Client: The target is a Pru domain-containing protein from Piroplasmida: MVPEKGVICEIRAGKCNYKDNVVSPDERKGCLRLYRGDDCLLSSQWLTREDNKIEDNHYVFDDAYLERIDRCDTGEVYVLRFTNSPLKLLYWMQETNLTTIKNFVETFNLNTGSNDKKVAVKPETSAQE

The starting design is a 63-residue minibinder: MSEEKRFMFAAILAIMITELDLVKTEEEFRENAEQYAEQNEDFSEEEYEEFIEMAIEVWRKNQ

The predicted pose of the binder on its target:
Amino acid sequence: MVPEKGVICEIRAGKCNYKDNVVSPDERKGCLRLYRGDDCLLSSQWLTREDNKIEDNHYVFDDAYLERIDRCDTGEVYVLRFTNSPLKLLYWMQETNLTTIKNFVETFNLNTGSNDKKVAVKPETSAQE
Amino acid sequence: MSEEKRFMFAAILAIMITELDLVKTEEEFRENAEQYAEQNEDFSEEEYEEFIEMAIEVWRKNQ
């Protein structure tokens, strides 16, 4: 199938800024999304929900993935990692439905190729009737 | 900023700093939390102190 242009998946999320060794949660309501532009390149974007202004845009390839910070018991916090860069981008999900969060992360990672090693095509011959 | 929102941000700060291994000591963590709180001009002195105390408590719990 030919990938469609535009928003592939999106979720309500806040972001953290990291500058001059200071982590600073951004107080604004935001949206994290995976966007395919006219050049067919994927970008991870963060937008403010108040005015839909794109504040962050990072090209993503088969070298990016979202990973849950499992030690966090107080919320759903994720890091976007890049295998070709020490860049780490931090988001907390502003969703109460865990299934919504799970579906977003799975869709995001399938499109960035982070799960391609786990999603190997297997022969479909082993089913019993 | 509401008290609930301040607690949420204190916890998020502590967890993210811990996960990213950005500080080695409680003093370094306190410095980060203070710099964040100082950038937020909406904090009264009492709210500032409470924010720092909550952030440190969460940070300690996750060490």

Consultant: Every structure and every change in binding here is a prediction, not a measurement.

Client: True or false: mutating the binder's threonine 18 to glutamine would boost its affinity for the target.

Consultant: False; predicted affinity stays about level. Thr18, in the first helix, only grazes the target's Arg71. The longer glutamine lies against that arginine and hydrogen bonds to it, but with no evident benefit. The starting design remains the parent sequence, the best so far, on which the next variant is built.

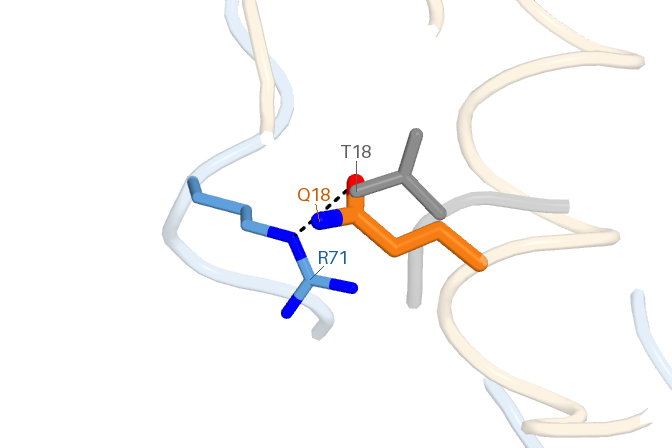
Threonine 18 to glutamine beside the target's Arg71, with the old side chain in gray, the new one in orange and the target in blue. Only one of the repeated predictions is pictured each time, with dashes for its possible hydrogen bonds; the text goes by what most predictions agree on, which may be fewer bonds.

Client: Is binding preserved, improved, or reduced after mutating leucine 20 to phenylalanine?

Consultant: Reduced, by prediction. Leu20, in the first helix, rests against the target's Lys88, and with phenylalanine the binder cannot be placed reliably on the target. A rigid aromatic ring may fit this spot less well than leucine's branched chain.

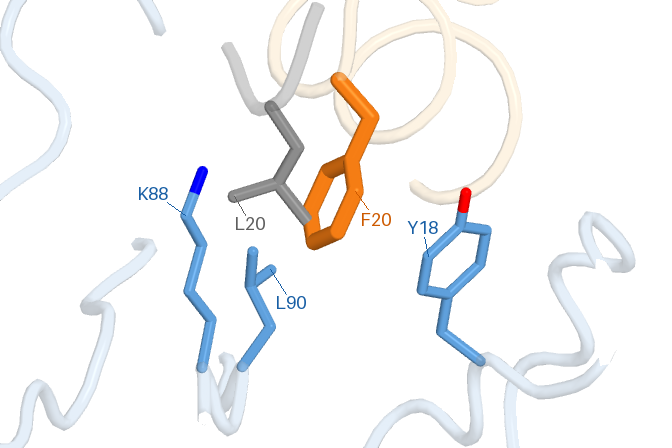
Leucine 20 to phenylalanine, with the target's Tyr18, Lys88 and Leu90.

Client: Rate this combination for binding: phenylalanine 7 to lysine, threonine 18 to glutamine and glutamine 35 to lysine.

Consultant: Beneficial, the predictions suggest, and it becomes the parent sequence. Position 7, in the first helix, makes no lasting target contact with either side chain. Gln18 again hydrogen bonds to the target's Arg71. In the second helix, Lys35 packs against the target's Val22, which Gln35 only brushes. Since Gln18 alone changes little, the lysines probably matter, but no single mutation can take the credit.

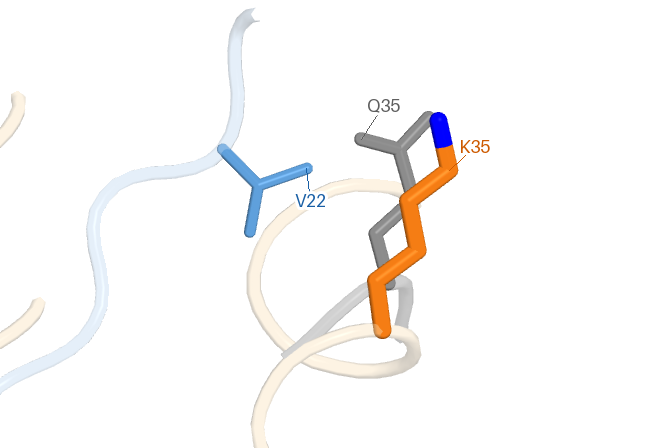
Glutamine 35 to lysine, beside the target's Val22.

Client: I'm tempted to drop methionine 16 to glycine from the panel. Would that mean missing a better binder?

Consultant: No, it is predicted to bind about the same. Met16, in the first helix, sits against the target's Cys16 and Leu90, while glycine makes only faint contact with Val23 and Leu90. The contacts don't explain why losing the side chain costs so little. The parent sequence keeps methionine.

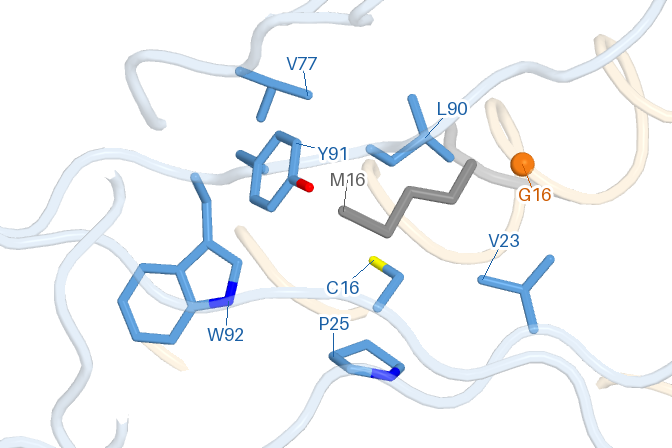
Methionine 16 to glycine, among target residues including Cys16, Val23 and Leu90.

Client: What does tyrosine 36 to glutamine do to the binder's affinity?

Consultant: It lowers the computed affinity. Tyr36, in the second helix, lies over the target's Ser24 and Pro25 and hydrogen bonds to the proline's backbone. With glutamine, no dependable complex emerges. Glutamine can also form hydrogen bonds, but probably lacks the reach and flat surface that suit this stretch.

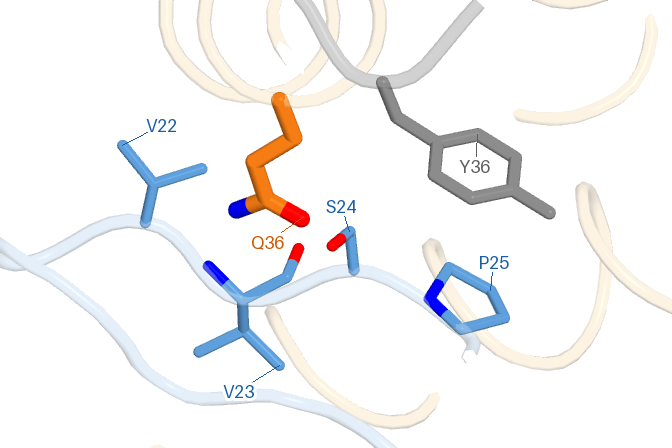
Tyrosine 36 to glutamine, with the target's Val22, Val23, Ser24 and Pro25.

Client: Would the leucine 20 to valine variant be a stronger or a weaker candidate for binding?

Consultant: Weaker, as modelled. In this parent sequence Leu20 touches the target's Lys88 and Leu90, whereas the variant's placement is uncertain. Valine is still hydrophobic, but it is shorter and less suited to a helix, and either could account for the loss.

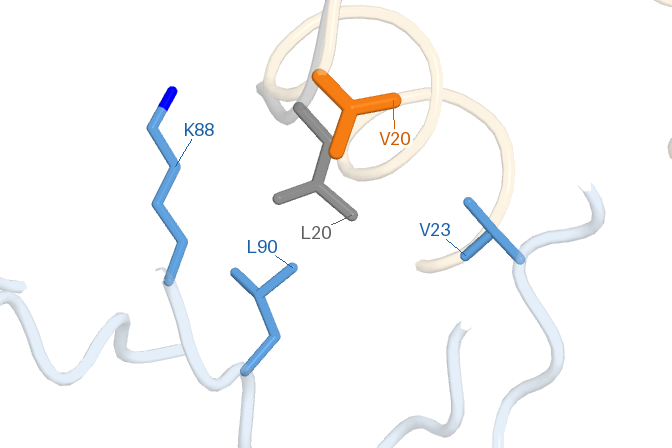
Leucine 20 to valine, with the target's Val23, Lys88 and Leu90.

Client: True or false: isoleucine 17 to lysine would boost affinity.

Consultant: False; predicted affinity falls sharply. Ile17, in the first helix, makes a hydrophobic contact with the target's Val23, and the lysine variant has no convincing bound arrangement. The likely trouble is the cost of taking a charge out of water and setting it against a nonpolar surface.

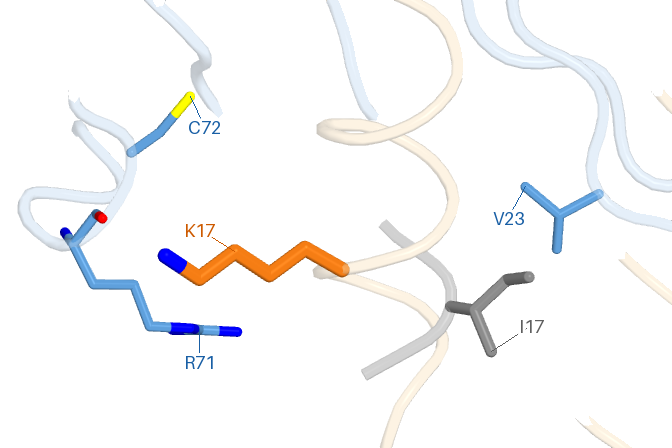
Isoleucine 17 to lysine, overlaid on the parent sequence's pose, with the target's Val23, Arg71 and Cys72.

Client: Is binding preserved, improved, or reduced with glutamine 18 to glutamate, glutamate 19 to tyrosine and asparagine 32 to tryptophan together?

Consultant: Greatly reduced, in the prediction. In the first helix, Gln18 hydrogen bonds to the target's Arg71, and Glu19 forms salt bridges with Arg71 and Arg81. Asn32, in the second helix, touches the target's Val22 and hydrogen bonds to the backbone of Val23. The variant gives no trustworthy complex. Lost charge pairing and added bulk are plausible causes, but this variant cannot separate them.

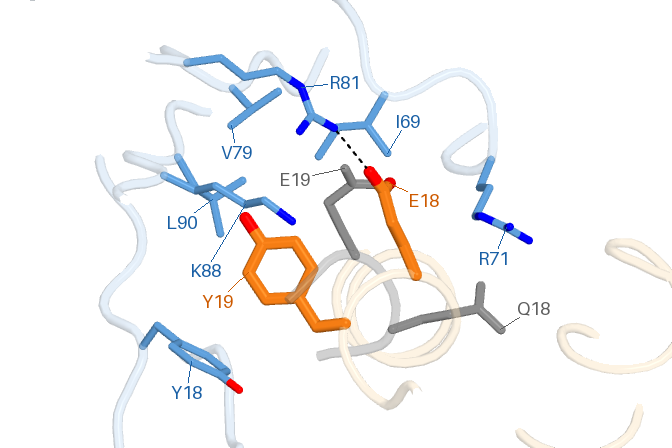
Glutamate 19 to tyrosine and glutamine 18 to glutamate, with target residues including Arg71, Arg81 and Lys88.

Client: Rate leucine 13 to alanine for its effect on binding.

Consultant: Most likely harmful, going by the prediction. Leu13, in the first helix, covers the target's Val23 and Pro25, and with alanine the binding mode becomes unclear. A lone methyl group is probably too small to span that nonpolar patch.

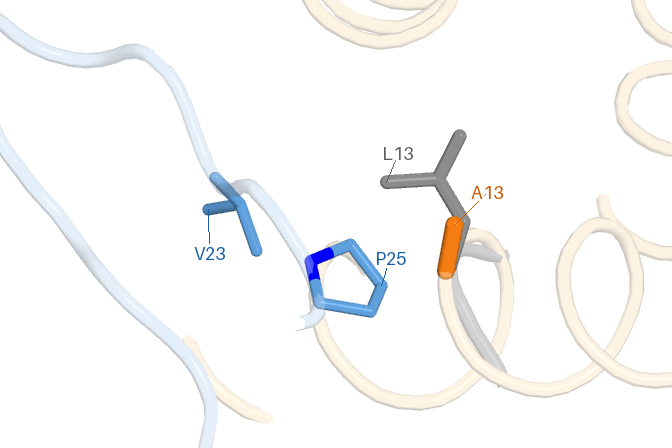
Leucine 13 to alanine, beside the target's Val23 and Pro25.

Client: I'm tempted to skip glutamate 19 to tyrosine on its own. Would I miss a better binder?

Consultant: No, drop it; predicted binding declines steeply. Besides pairing with the target's Arg71 and Arg81, Glu19 packs against its Ile69 and Leu90 and makes a backbone hydrogen bond to its Lys88. Tyrosine leaves the binder without a reliable position, presumably because a bulky neutral ring cannot satisfy this basic cluster. This mutation could by itself explain the loss in the earlier combination, though that does not clear the other two.

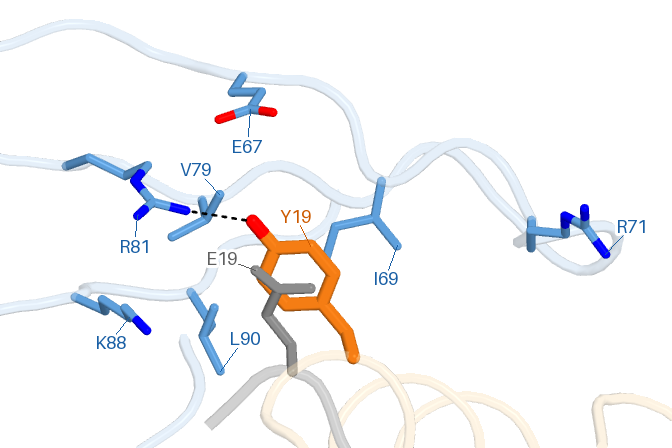
Glutamate 19 to tyrosine, among target residues including Ile69, Arg71, Arg81, Lys88 and Leu90.

Client: What does leucine 20 to tryptophan do to affinity?

Consultant: It lowers the expected affinity. Leu20 meets the target's Lys88 and Leu90. Tryptophan keeps Lys88, hydrogen bonds to its backbone and reaches the target's Tyr18 and Val23, but gives up Leu90. Elsewhere, the binder's Met8 gains contact with the target's Thr74, and Asn32 hydrogen bonds to the target's backbone at Asn21. Added contacts need not mean a better fit. With phenylalanine and valine also falling short, leucine's particular shape seems to matter.

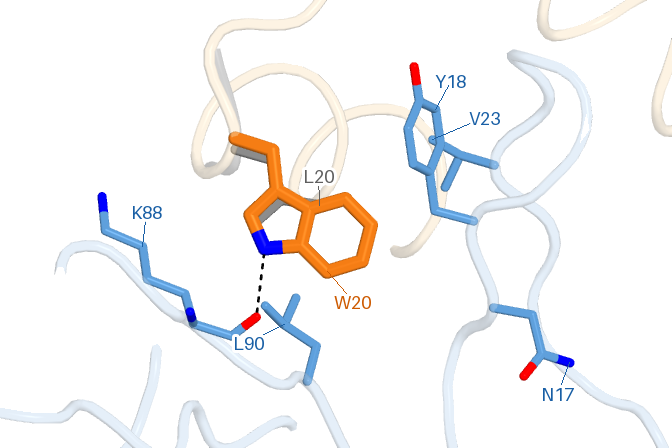
Leucine 20 to tryptophan, with target residues including Tyr18, Val23, Lys88 and Leu90.

Client: Would the glutamine 18 to aspartate variant be a stronger or a weaker candidate?

Consultant: Stronger, it seems from the prediction, and it becomes the parent sequence. The hydrogen bond to the target's Arg71 turns into a salt bridge, and the binder's neighboring Glu19 gains a salt bridge with the target's Lys88. Neutral threonine and glutamine perform alike here, so the negative charge is the likely advantage.

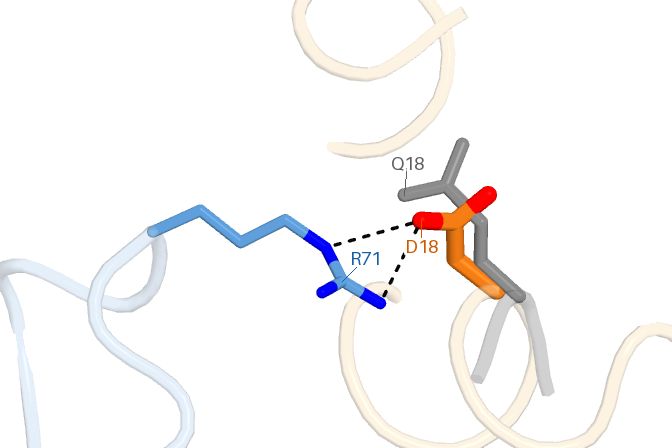
Glutamine 18 to aspartate, beside the target's Arg71.

Client: True or false: glutamate 41 to phenylalanine would boost affinity.

Consultant: True, predicted affinity rises greatly, and this variant is now the parent sequence. Glu41, in a binder loop, has no stable target contact, whereas Phe41 lies against the target's Glu27. The ring may cover that glutamate's nonpolar stem, and removing a like charge may ease repulsion. Contacts also shift elsewhere: the binder's Met16 gains the target's Val77 and Tyr91, while its Phe9, Ala11 and Leu13 lose the target's Pro25, Thr74 and Val23, respectively. Some of the gain may come from this reseating.

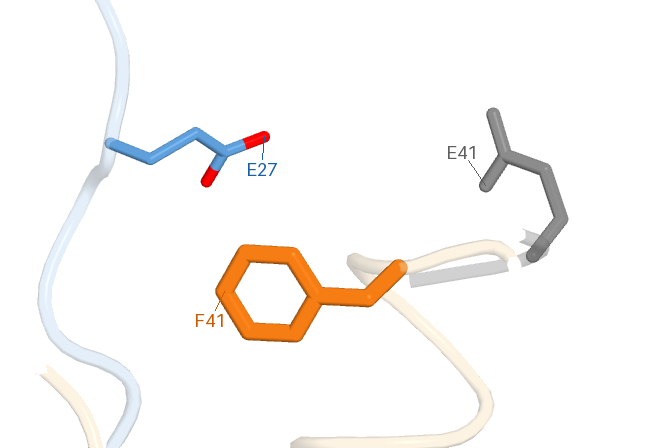
Glutamate 41 to phenylalanine beside the target's Glu27, with the previous binder overlaid on the new pose.

Client: Is binding preserved, improved, or reduced following glutamate 19 to tryptophan?

Consultant: Severely reduced, as computed. Glu19 now forms salt bridges with the target's Arg71, Arg81 and Lys88, and the tryptophan variant finds no well-defined place on the target. As with tyrosine, a large uncharged ring appears to be a poor substitute for a carboxylate among positive charges.

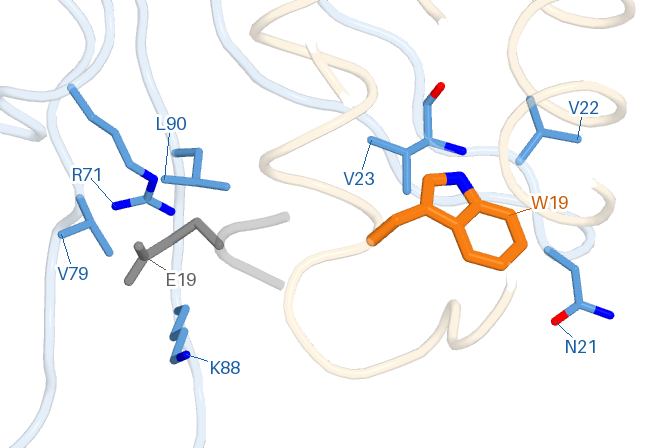
Glutamate 19 to tryptophan, overlaid on the parent sequence's pose, with target residues including Arg71, Lys88 and Leu90.

Client: Rate tyrosine 36 to tryptophan as a modification to the binder.

Consultant: Very harmful to predicted binding. Tyr36 still packs against the target's Ser24 and Pro25 and bonds to the Pro25 backbone, while tryptophan yields no credible complex. Since neither polar glutamine nor a larger aromatic serves, the site probably favors tyrosine's combination of ring size and hydroxyl group.

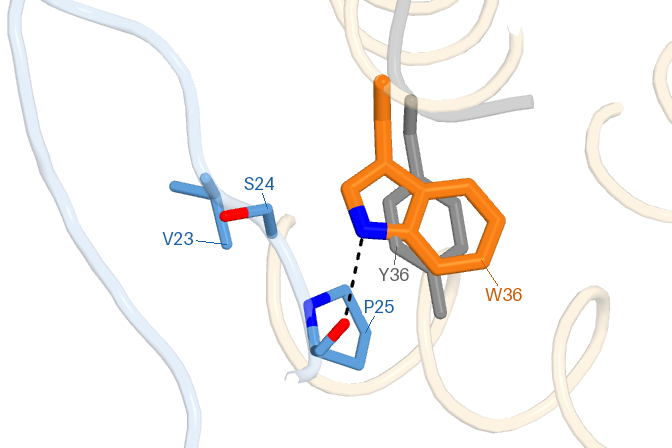
Tyrosine 36 to tryptophan, with the target's Val23, Ser24 and Pro25.

Client: I'm tempted to leave out leucine 22 to glutamate. Would that cost me a better binder?

Consultant: No, leave it out; binding is expected to be far weaker. Leu22, in the loop between the helices, leans on the target's Tyr18, and with glutamate the bound position is in doubt. A carboxylate is probably a poor partner for that aromatic ring. Negative charge seems useful where a basic residue is positioned to meet it.

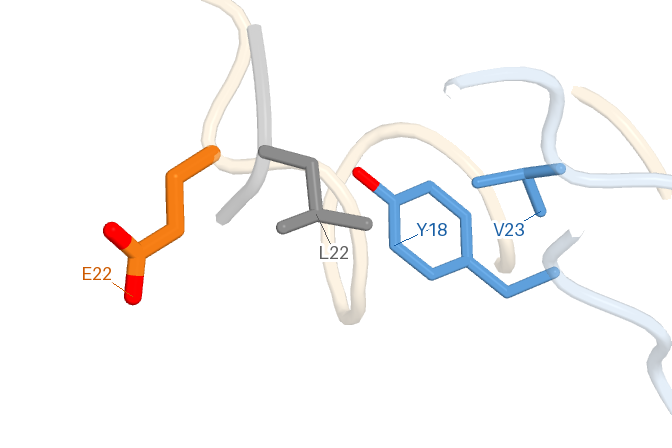
Leucine 22 to glutamate, overlaid on the parent sequence's pose, with the target's Tyr18 and Val23.

Client: What does methionine 16 to glycine do to affinity in the current parent sequence?

Consultant: It lowers predicted affinity drastically. Met16 now nestles among the target's Cys16, Pro25, Val77, Leu90, Tyr91 and Trp92, while glycine merely skims Val23 and Leu90. The binder's Ile12 and Glu19 lose the target's Val77 and Leu90, respectively, and Asn32 loses its hydrogen bond to the target's Val23 backbone. New contacts from the binder's Phe9, Ala11 and Leu22 do not compensate. The same mutation is about neutral in the earlier parent sequence, probably because methionine is less engaged there. Tolerance in one background need not carry over to another.

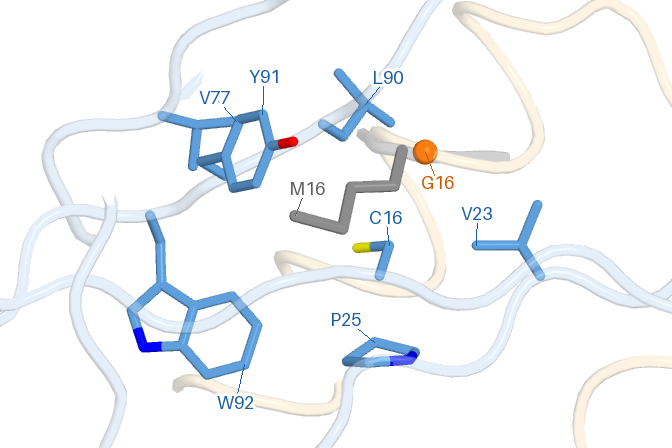
Methionine 16 to glycine, among the target's Cys16, Val23, Pro25, Val77, Leu90, Tyr91 and Trp92.

Client: Which design comes out best overall?

Consultant: The one carrying phenylalanine 7 to lysine, threonine 18 to aspartate, glutamine 35 to lysine and glutamate 41 to phenylalanine. It is predicted to bind far better than the starting design, and its interface is modelled with confidence. Its sequence is: MSEEKRKMFAAILAIMIDELDLVKTEEEFRENAEKYAEQNFDFSEEEYEEFIEMAIEVWRKNQ

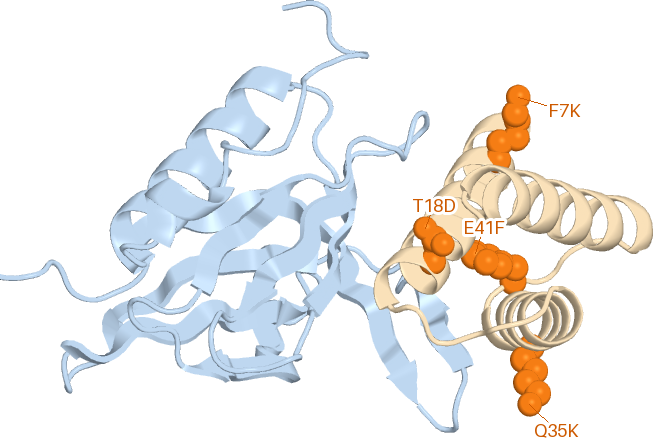
The final complex, with the target in pale blue, the binder in pale orange and the side chains that differ from the start as orange spheres.

Client: So what does this target want from a binder?

Consultant: The predictions favor a hydrophobic helix face with acidic residues alongside. On that face, Leu13, Met16, Ile17 and Leu20 cover the target's strands around Val23, Pro25, Leu90 and Trp92, and the binder's Leu22 extends the patch to the target's Tyr18. Alongside, Glu19 pairs with the target's Arg71, Arg81 and Lys88, and Asp18 also engages Arg71.

Beyond that helix, they favor tyrosine at binder position 36, against the target's Ser24 and Pro25, and phenylalanine over glutamate at 41, beside the target's Glu27. The lysines at 7 and 35 are supported only as part of a combination.

They argue against charge at binder positions 17 and 22, aromatic rings at 19, smaller or bulkier replacements for Leu20 or Tyr36, and trimming Leu13 or a well-packed Met16.